Substitutions in an antibody Fv modelled against Serratia DNA polymerase II

The target was DNA polymerase II from Serratia, possibly a single domain of it.

Target sequence: MSFNLANKTKEEMDKIYVDKEAAGVAFKERYYQPVIAEQVAASQPPHLQDYFFERLKVHRAYSKTLGRIAPPQEERK

Starting Fv, numbered sequentially along each chain: VH: EVQLVQSGAEVKKPGDSLKISCKGSGYDITKYSIGWVRQKPGKGLEWMGIIIPRQKDERYSPSSLGQVSISVDKSISTAYLQWSSLKASDTAMYYCARGREKLASYGQLGLLAYWGQGTLVTVSS VL: QSVLTQPPSVSAAPGQKVTISCSGSNSDFGRPHVSWYQQLPETAPKLLIYENNKRPSGIPDRFSGSKSGTSATLGITGLQTGDEADYYCGTWDRLPDDQVFGTGTKVTVL

Structures and binding changes alike were computed rather than measured, and reflect how a predictive model judged each variant's interface.

Trial 1. Heavy-chain Q55->K and L103->E, together with light-chain S27->E, were predicted to be damaging. Neither this variant nor the starting Fv could be placed reliably on the target, so no contacts were available to explain the effect of the three added charges. The starting Fv remained the template.

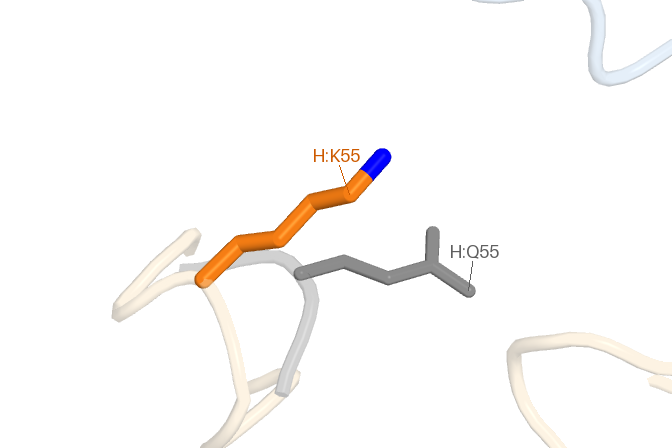
Heavy-chain Q55->K, with the earlier binder superposed on the new pose and the old side chain gray and the new orange; target residues, blue in these close-ups, are too distant to appear. Here and below, any dashes link polar atoms that lie close in one sampled model; a bond that most other predictions lack is treated as absent in the text.

Trial 2. With heavy-chain S105->W and Y106->F and light-chain H33->G, predicted affinity was much higher. A defined pose emerged, in which heavy-chain F106 packed against target E29 and Y32, while W105 grazed target Y32, V35 and I36. Light-chain G33 made no consistent contact. Two hydrophobic aromatic rings in CDR-H3 plausibly suited this largely nonpolar stretch of the target, although the three effects could not be separated. This variant became the template.

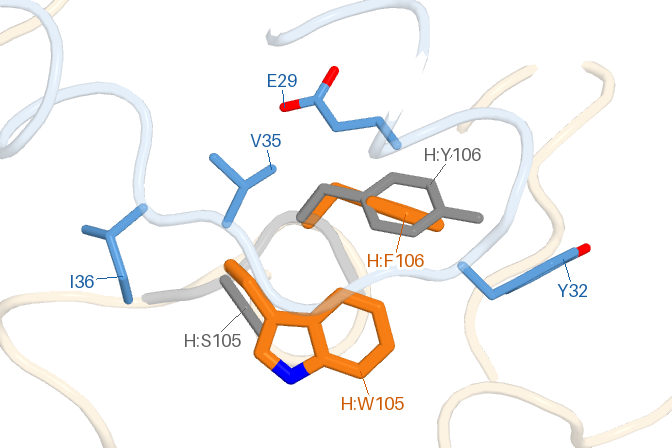
Heavy-chain Y106->F and S105->W with target E29, Y32, V35 and I36.

Trial 3. Heavy-chain R54->L and A104->V were predicted to be advantageous. In CDR-H2, L54 kept the arginine's packing against target E38 but gave up its salt bridge. In CDR-H3, V104 lightly touched target E38 as well as I36. Elsewhere, light-chain R31 and R94 gained hydrogen bonds to the backbone of target I69 and S63, respectively, while heavy-chain D57 lost a salt bridge to target R60. The gain may therefore have come from a resettling of the whole interface. Both substitutions entered the template.

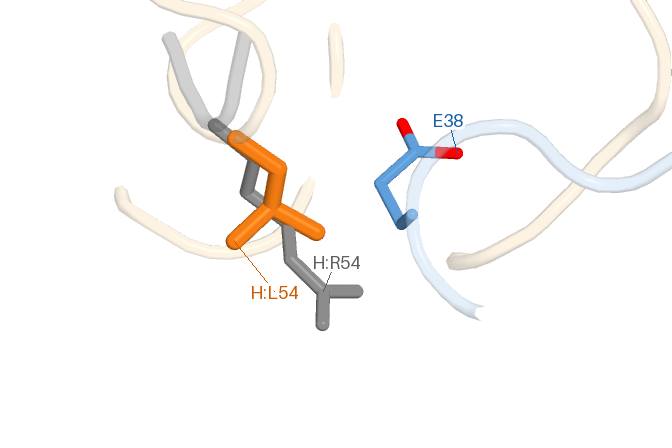
Heavy-chain R54->L with target E38.

Trial 4. Pairing heavy-chain R100->Y with light-chain S27->M was expected to hurt severely. The variant no longer had a reliable pose. In the template, heavy-chain R100 had made no persistent target contact and light-chain S27 had only brushed target R68, A70 and P71, so the old contacts did not account for so large a loss. Neither substitution was kept.

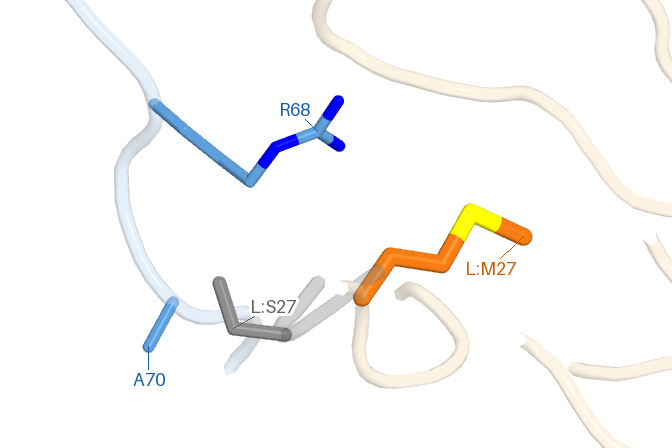
Light-chain S27->M with target R68 and A70.

Trial 5. The same pair, heavy-chain R100->Y and light-chain S27->M, was combined with light-chain P32->G, and predicted affinity was much lower than the template's. Light-chain M27 packed on target P71 and light-chain R31 gained a salt bridge to target E75, but G32 retained only a trace of the proline's packing on target Y32. Glycine removes both a nonpolar ring and a backbone restraint, which may have weakened CDR-L1. Heavy-chain Y100, like the arginine, made no stable contact. The template was unchanged.

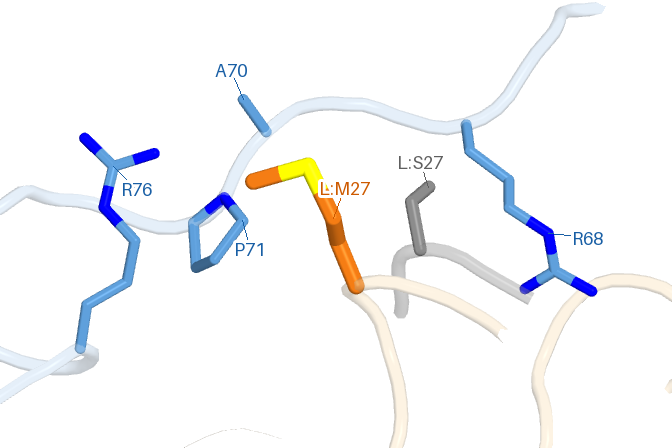
Light-chain S27->M with target R68, A70, P71 and R76.

Trial 6. Heavy-chain S33->N and E101->K with light-chain S27->M were expected to help. Neither heavy-chain position engaged the target consistently, before or after. Light-chain M27 turned the serine's glancing contact into packing on target R68 and A70, as suits a long, flexible, nonpolar side chain. Light-chain R31 gained a hydrogen bond to the backbone of target Y31 and a salt bridge to E75. Light-chain R94 gained a backbone hydrogen bond with target Y32, while light-chain D28 lost its hydrogen bond to that residue. All three substitutions joined the template. Since M27 was compatible with a gain, heavy-chain R100->Y became the likelier culprit in trials 4 and 5, perhaps by altering the shape of CDR-H3.

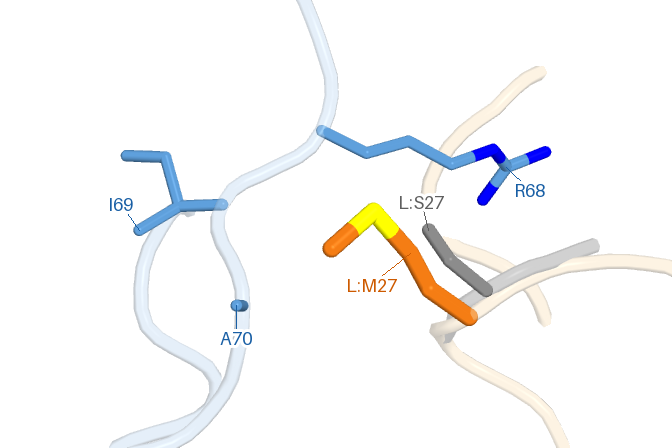
Light-chain S27->M with target R68, I69 and A70.

Trial 7. Heavy-chain L103->Y with light-chain D28->W and R94->K was predicted to be highly damaging. Heavy-chain Y103 packed on target I36 and E38, as leucine had. Light-chain W28 spread across target Y32 and R68 through P72 and hydrogen-bonded to the I69 backbone, but forfeited the salt bridge to R68. In CDR-L3, K94 still contacted target Y32 but lost the arginine's hydrogen bonds to the backbone of target S63, L66 and G67. Lysine cannot bridge several carbonyls as readily as a guanidinium group, and the extra packing apparently did not compensate for the lost polar bonds. The template was retained.

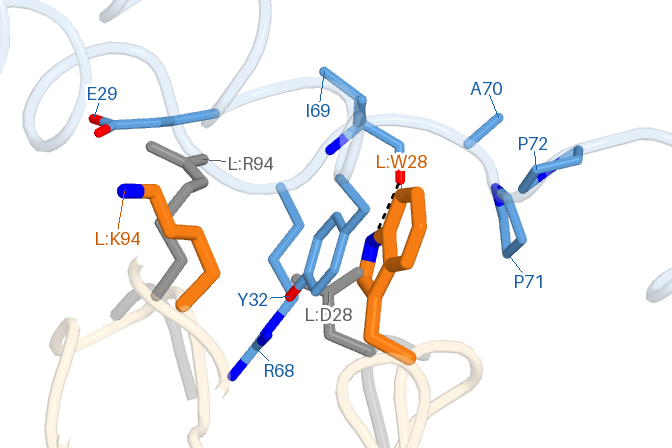
Light-chain R94->K and D28->W with target E29, Y32 and R68 through P72.

Trial 8. Predicted affinity was lower after heavy-chain V104->S, W105->S and F106->Y. Position 104 kept its marginal contacts. W105 had by now been lying across target Y32, Q33, P34 and V35, whereas serine only skimmed V35 and I36. Y106 stayed on target E29 but exchanged Y32 for R60, and light-chain R31 lost both its hydrogen bonds to the target backbone. Removing aromatic cover from the target's Y32 loop was a reasonable explanation, and the variant was set aside.

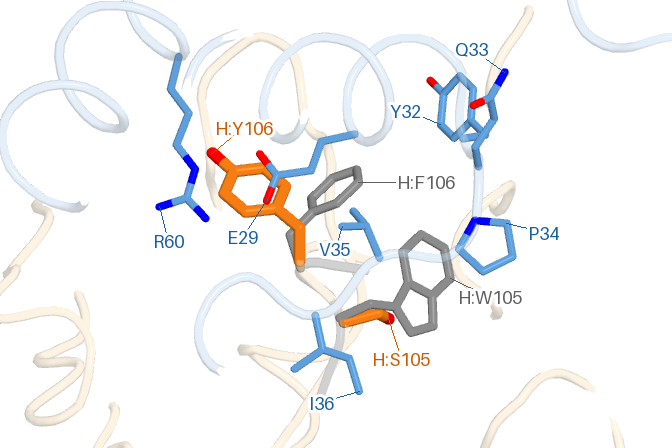
Heavy-chain W105->S and F106->Y with target E29, Y32 through I36, and R60.

Trial 9. Heavy-chain F106->Y together with light-chain P32->M was expected to hurt considerably. Light-chain M32 still packed on target Y32, but heavy-chain Y106 again left that residue, keeping only E29. Light-chain R94 also lost its contacts with target Y32, and light-chain R31 its bond to the target Y31 backbone. The added hydroxyl may have fitted poorly here, or losing proline may have loosened CDR-L1. Neither substitution was carried forward.

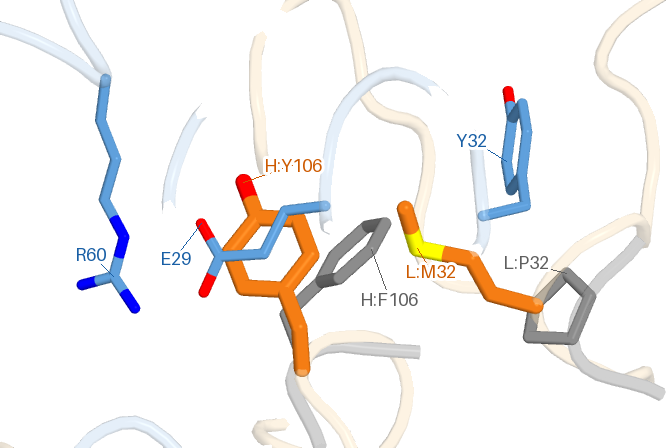
Heavy-chain F106->Y and light-chain P32->M with target E29, Y32 and R60.

Trial 10. Light-chain R31->N, P32->S and L95->E gave a far lower predicted affinity. R31 had bonded to the backbone of target Y31 and I69, packed on Y32 and P71, and paired with E75. The shorter asparagine, like serine at position 32, made only faint contact with target Y32. E95 lost the leucine's packing on target K64 and R68 and its backbone hydrogen bond with R68. Despite their positive charge, these two target residues appeared to offer position 95 mainly their aliphatic stems. The template stood.

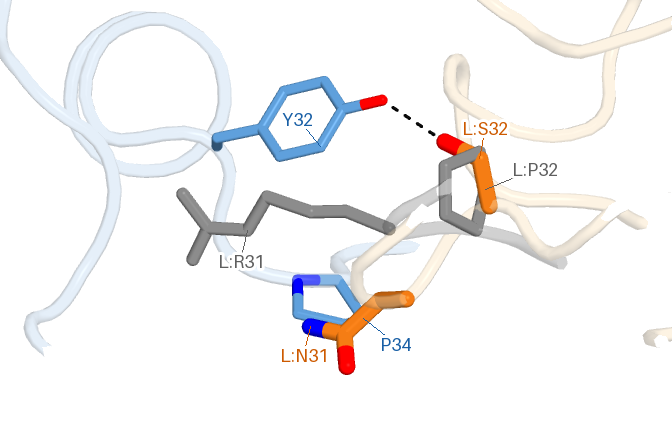
Light-chain R31->N and P32->S with target Y32 and P34, the earlier binder superposed on the new pose.

Trial 11. Heavy-chain F106->H and light-chain R31->S were predicted to be very damaging. Histidine preserved the ring packing on target E29 and Y32, whereas serine reduced the arginine's network to a slight touch on target Y32. Neighbouring light-chain M27 and D28 also lost packing. This pointed to light-chain R31 as an anchor for CDR-L1, although a cost from the more polar histidine could not be excluded. The variant was discarded.

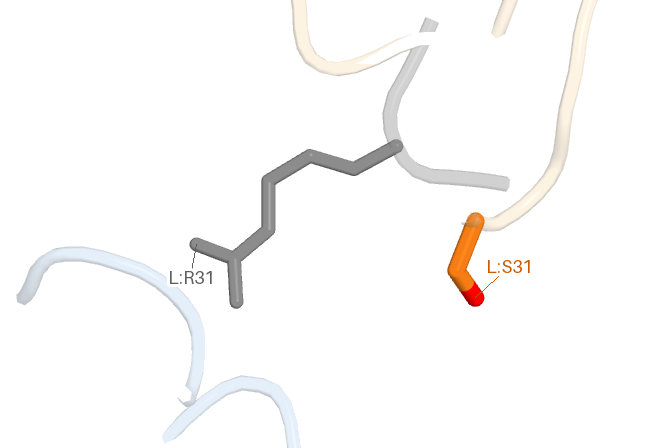
Light-chain R31->S, with the earlier binder superposed on the new pose and no target residue near enough to draw.

Trial 12. For heavy-chain W105->F with light-chain N26->D and M27->D, predicted affinity fell. The smaller ring at heavy-chain 105 covered target P34, V35 and I36 but no longer Y32 or Q33, and heavy-chain F106 also slipped off target Y32. Light-chain D26 added a salt bridge to target R68, but D27 gave up the methionine's packing and merely brushed target A70 and P71. The new charge pair seemingly did not repay the lost nonpolar contact, and the template was kept.

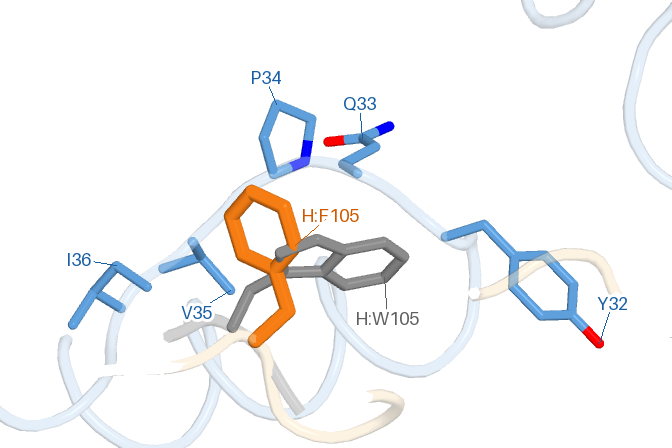
Heavy-chain W105->F with target Y32 through I36.

Trial 13. Heavy-chain L54->V and F106->I with light-chain D28->R were expected to hurt badly. Heavy-chain V54 kept target E38 and added F53, while I106 held target E29 but lost Y32. Light-chain R28 abandoned target Y32 and R68 for E74, and light-chain N26 and M27 came away from R68 too. Reversing the charge probably drove CDR-L1 away from this target arginine. None of the substitutions was adopted.

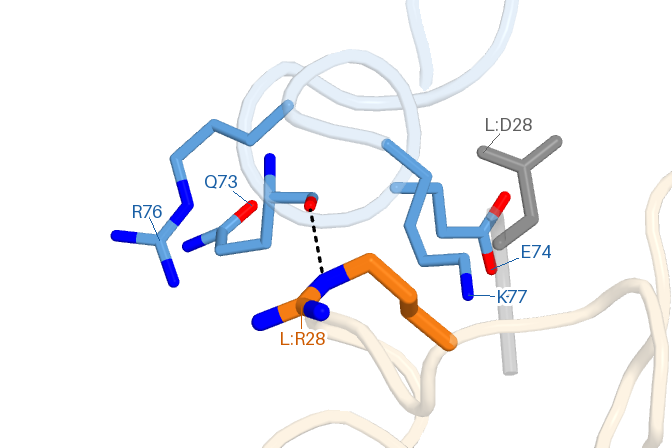
Light-chain D28->R with target Q73, E74, R76 and K77, the earlier binder superposed on the new pose.

Trial 14. Light-chain N26->K, D28->F and D93->H were predicted to be severely damaging. No dependable pose remained. All three original residues had contacted target R68, N26 by packing and both aspartates through salt bridges. Removing two negative charges while introducing a positive one presumably left R68 without a complementary site. The template was left as it was.

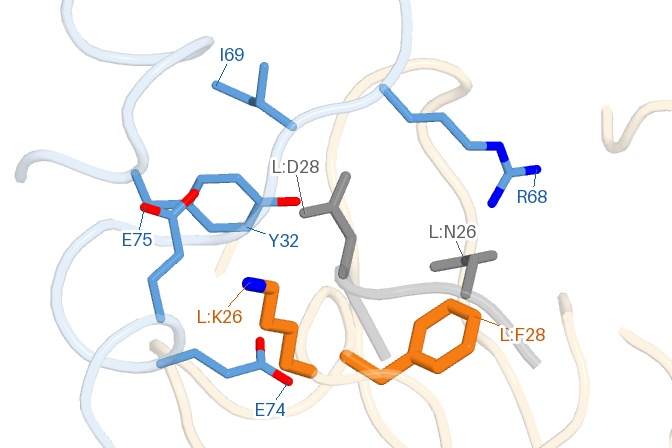
Light-chain D28->F and N26->K with target Y32, R68, I69, E74 and E75.

Trial 15. Predicted affinity dropped sharply with heavy-chain R59->G and light-chain R31->K. The model could not settle on a pose. Heavy-chain R59 had sat close to the like-charged target R60, so its removal might have offered relief, though glycine could also have destabilised CDR-H2. Lysine preserved the charge at light-chain 31 but probably could not reproduce arginine's simultaneous bonds to target Y31, I69 and E75. The variant was not retained.

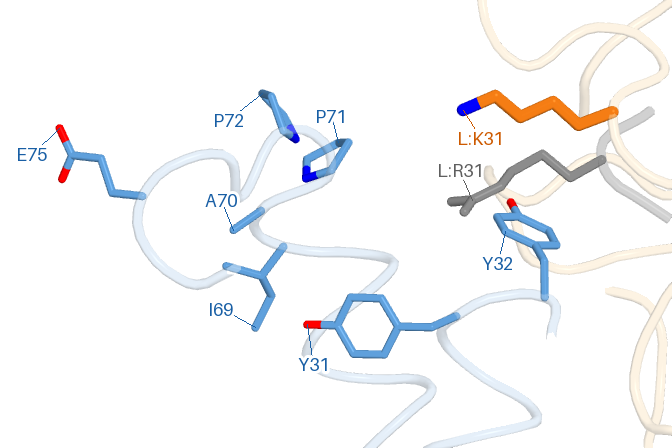
Light-chain R31->K with target Y31, Y32, I69 through P72, and E75.

The best design overall was the template from trial 6, which had a confidently modelled interface and a far higher predicted affinity than the starting Fv. It carried heavy-chain S33->N, R54->L, E101->K, A104->V, S105->W and Y106->F, and light-chain S27->M and H33->G.

Final sequence: VH: EVQLVQSGAEVKKPGDSLKISCKGSGYDITKYNIGWVRQKPGKGLEWMGIIIPLQKDERYSPSSLGQVSISVDKSISTAYLQWSSLKASDTAMYYCARGRKKLVWFGQLGLLAYWGQGTLVTVSS VL: QSVLTQPPSVSAAPGQKVTISCSGSNMDFGRPGVSWYQQLPETAPKLLIYENNKRPSGIPDRFSGSKSGTSATLGITGLQTGDEADYYCGTWDRLPDDQVFGTGTKVTVL

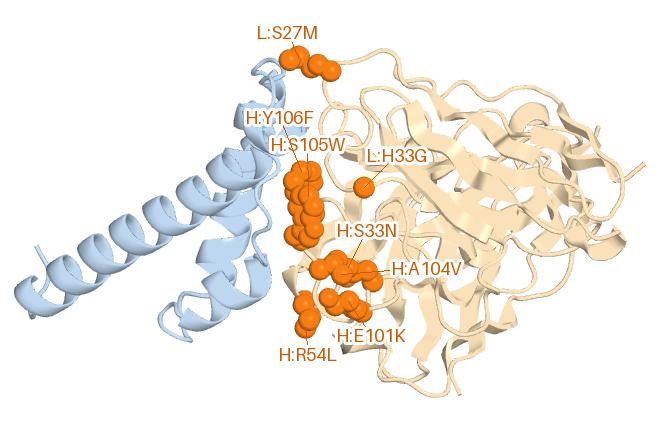
The whole final complex, with the target pale blue, the binder pale orange and side chains that differ from the start shown as orange spheres.

Because every trial combined substitutions, the preferences at individual positions remained inferences. The predictions favored enclosing target Y32 and its loop with tryptophan at heavy-chain 105, phenylalanine at heavy-chain 106 and proline at light-chain 32. Around target R68 they favored aspartates at light-chain 28 and 93 for charge pairing, with methionine at 27 and leucine at 95 for packing. Arginines at light-chain 31 and 94 tied the binder to the target backbone. At the other side of the site, heavy-chain L54, Q55 and L103 lay against target E38, and heavy-chain K56 paired with target D50.

The predictions disfavored variants that replaced either light-chain arginine, even with lysine, removed negative charge near target R68, replaced light-chain P32, or put smaller or more polar side chains at heavy-chain 105 and 106. They also favored leaving heavy-chain R100 in place, although it made no lasting contact with the target.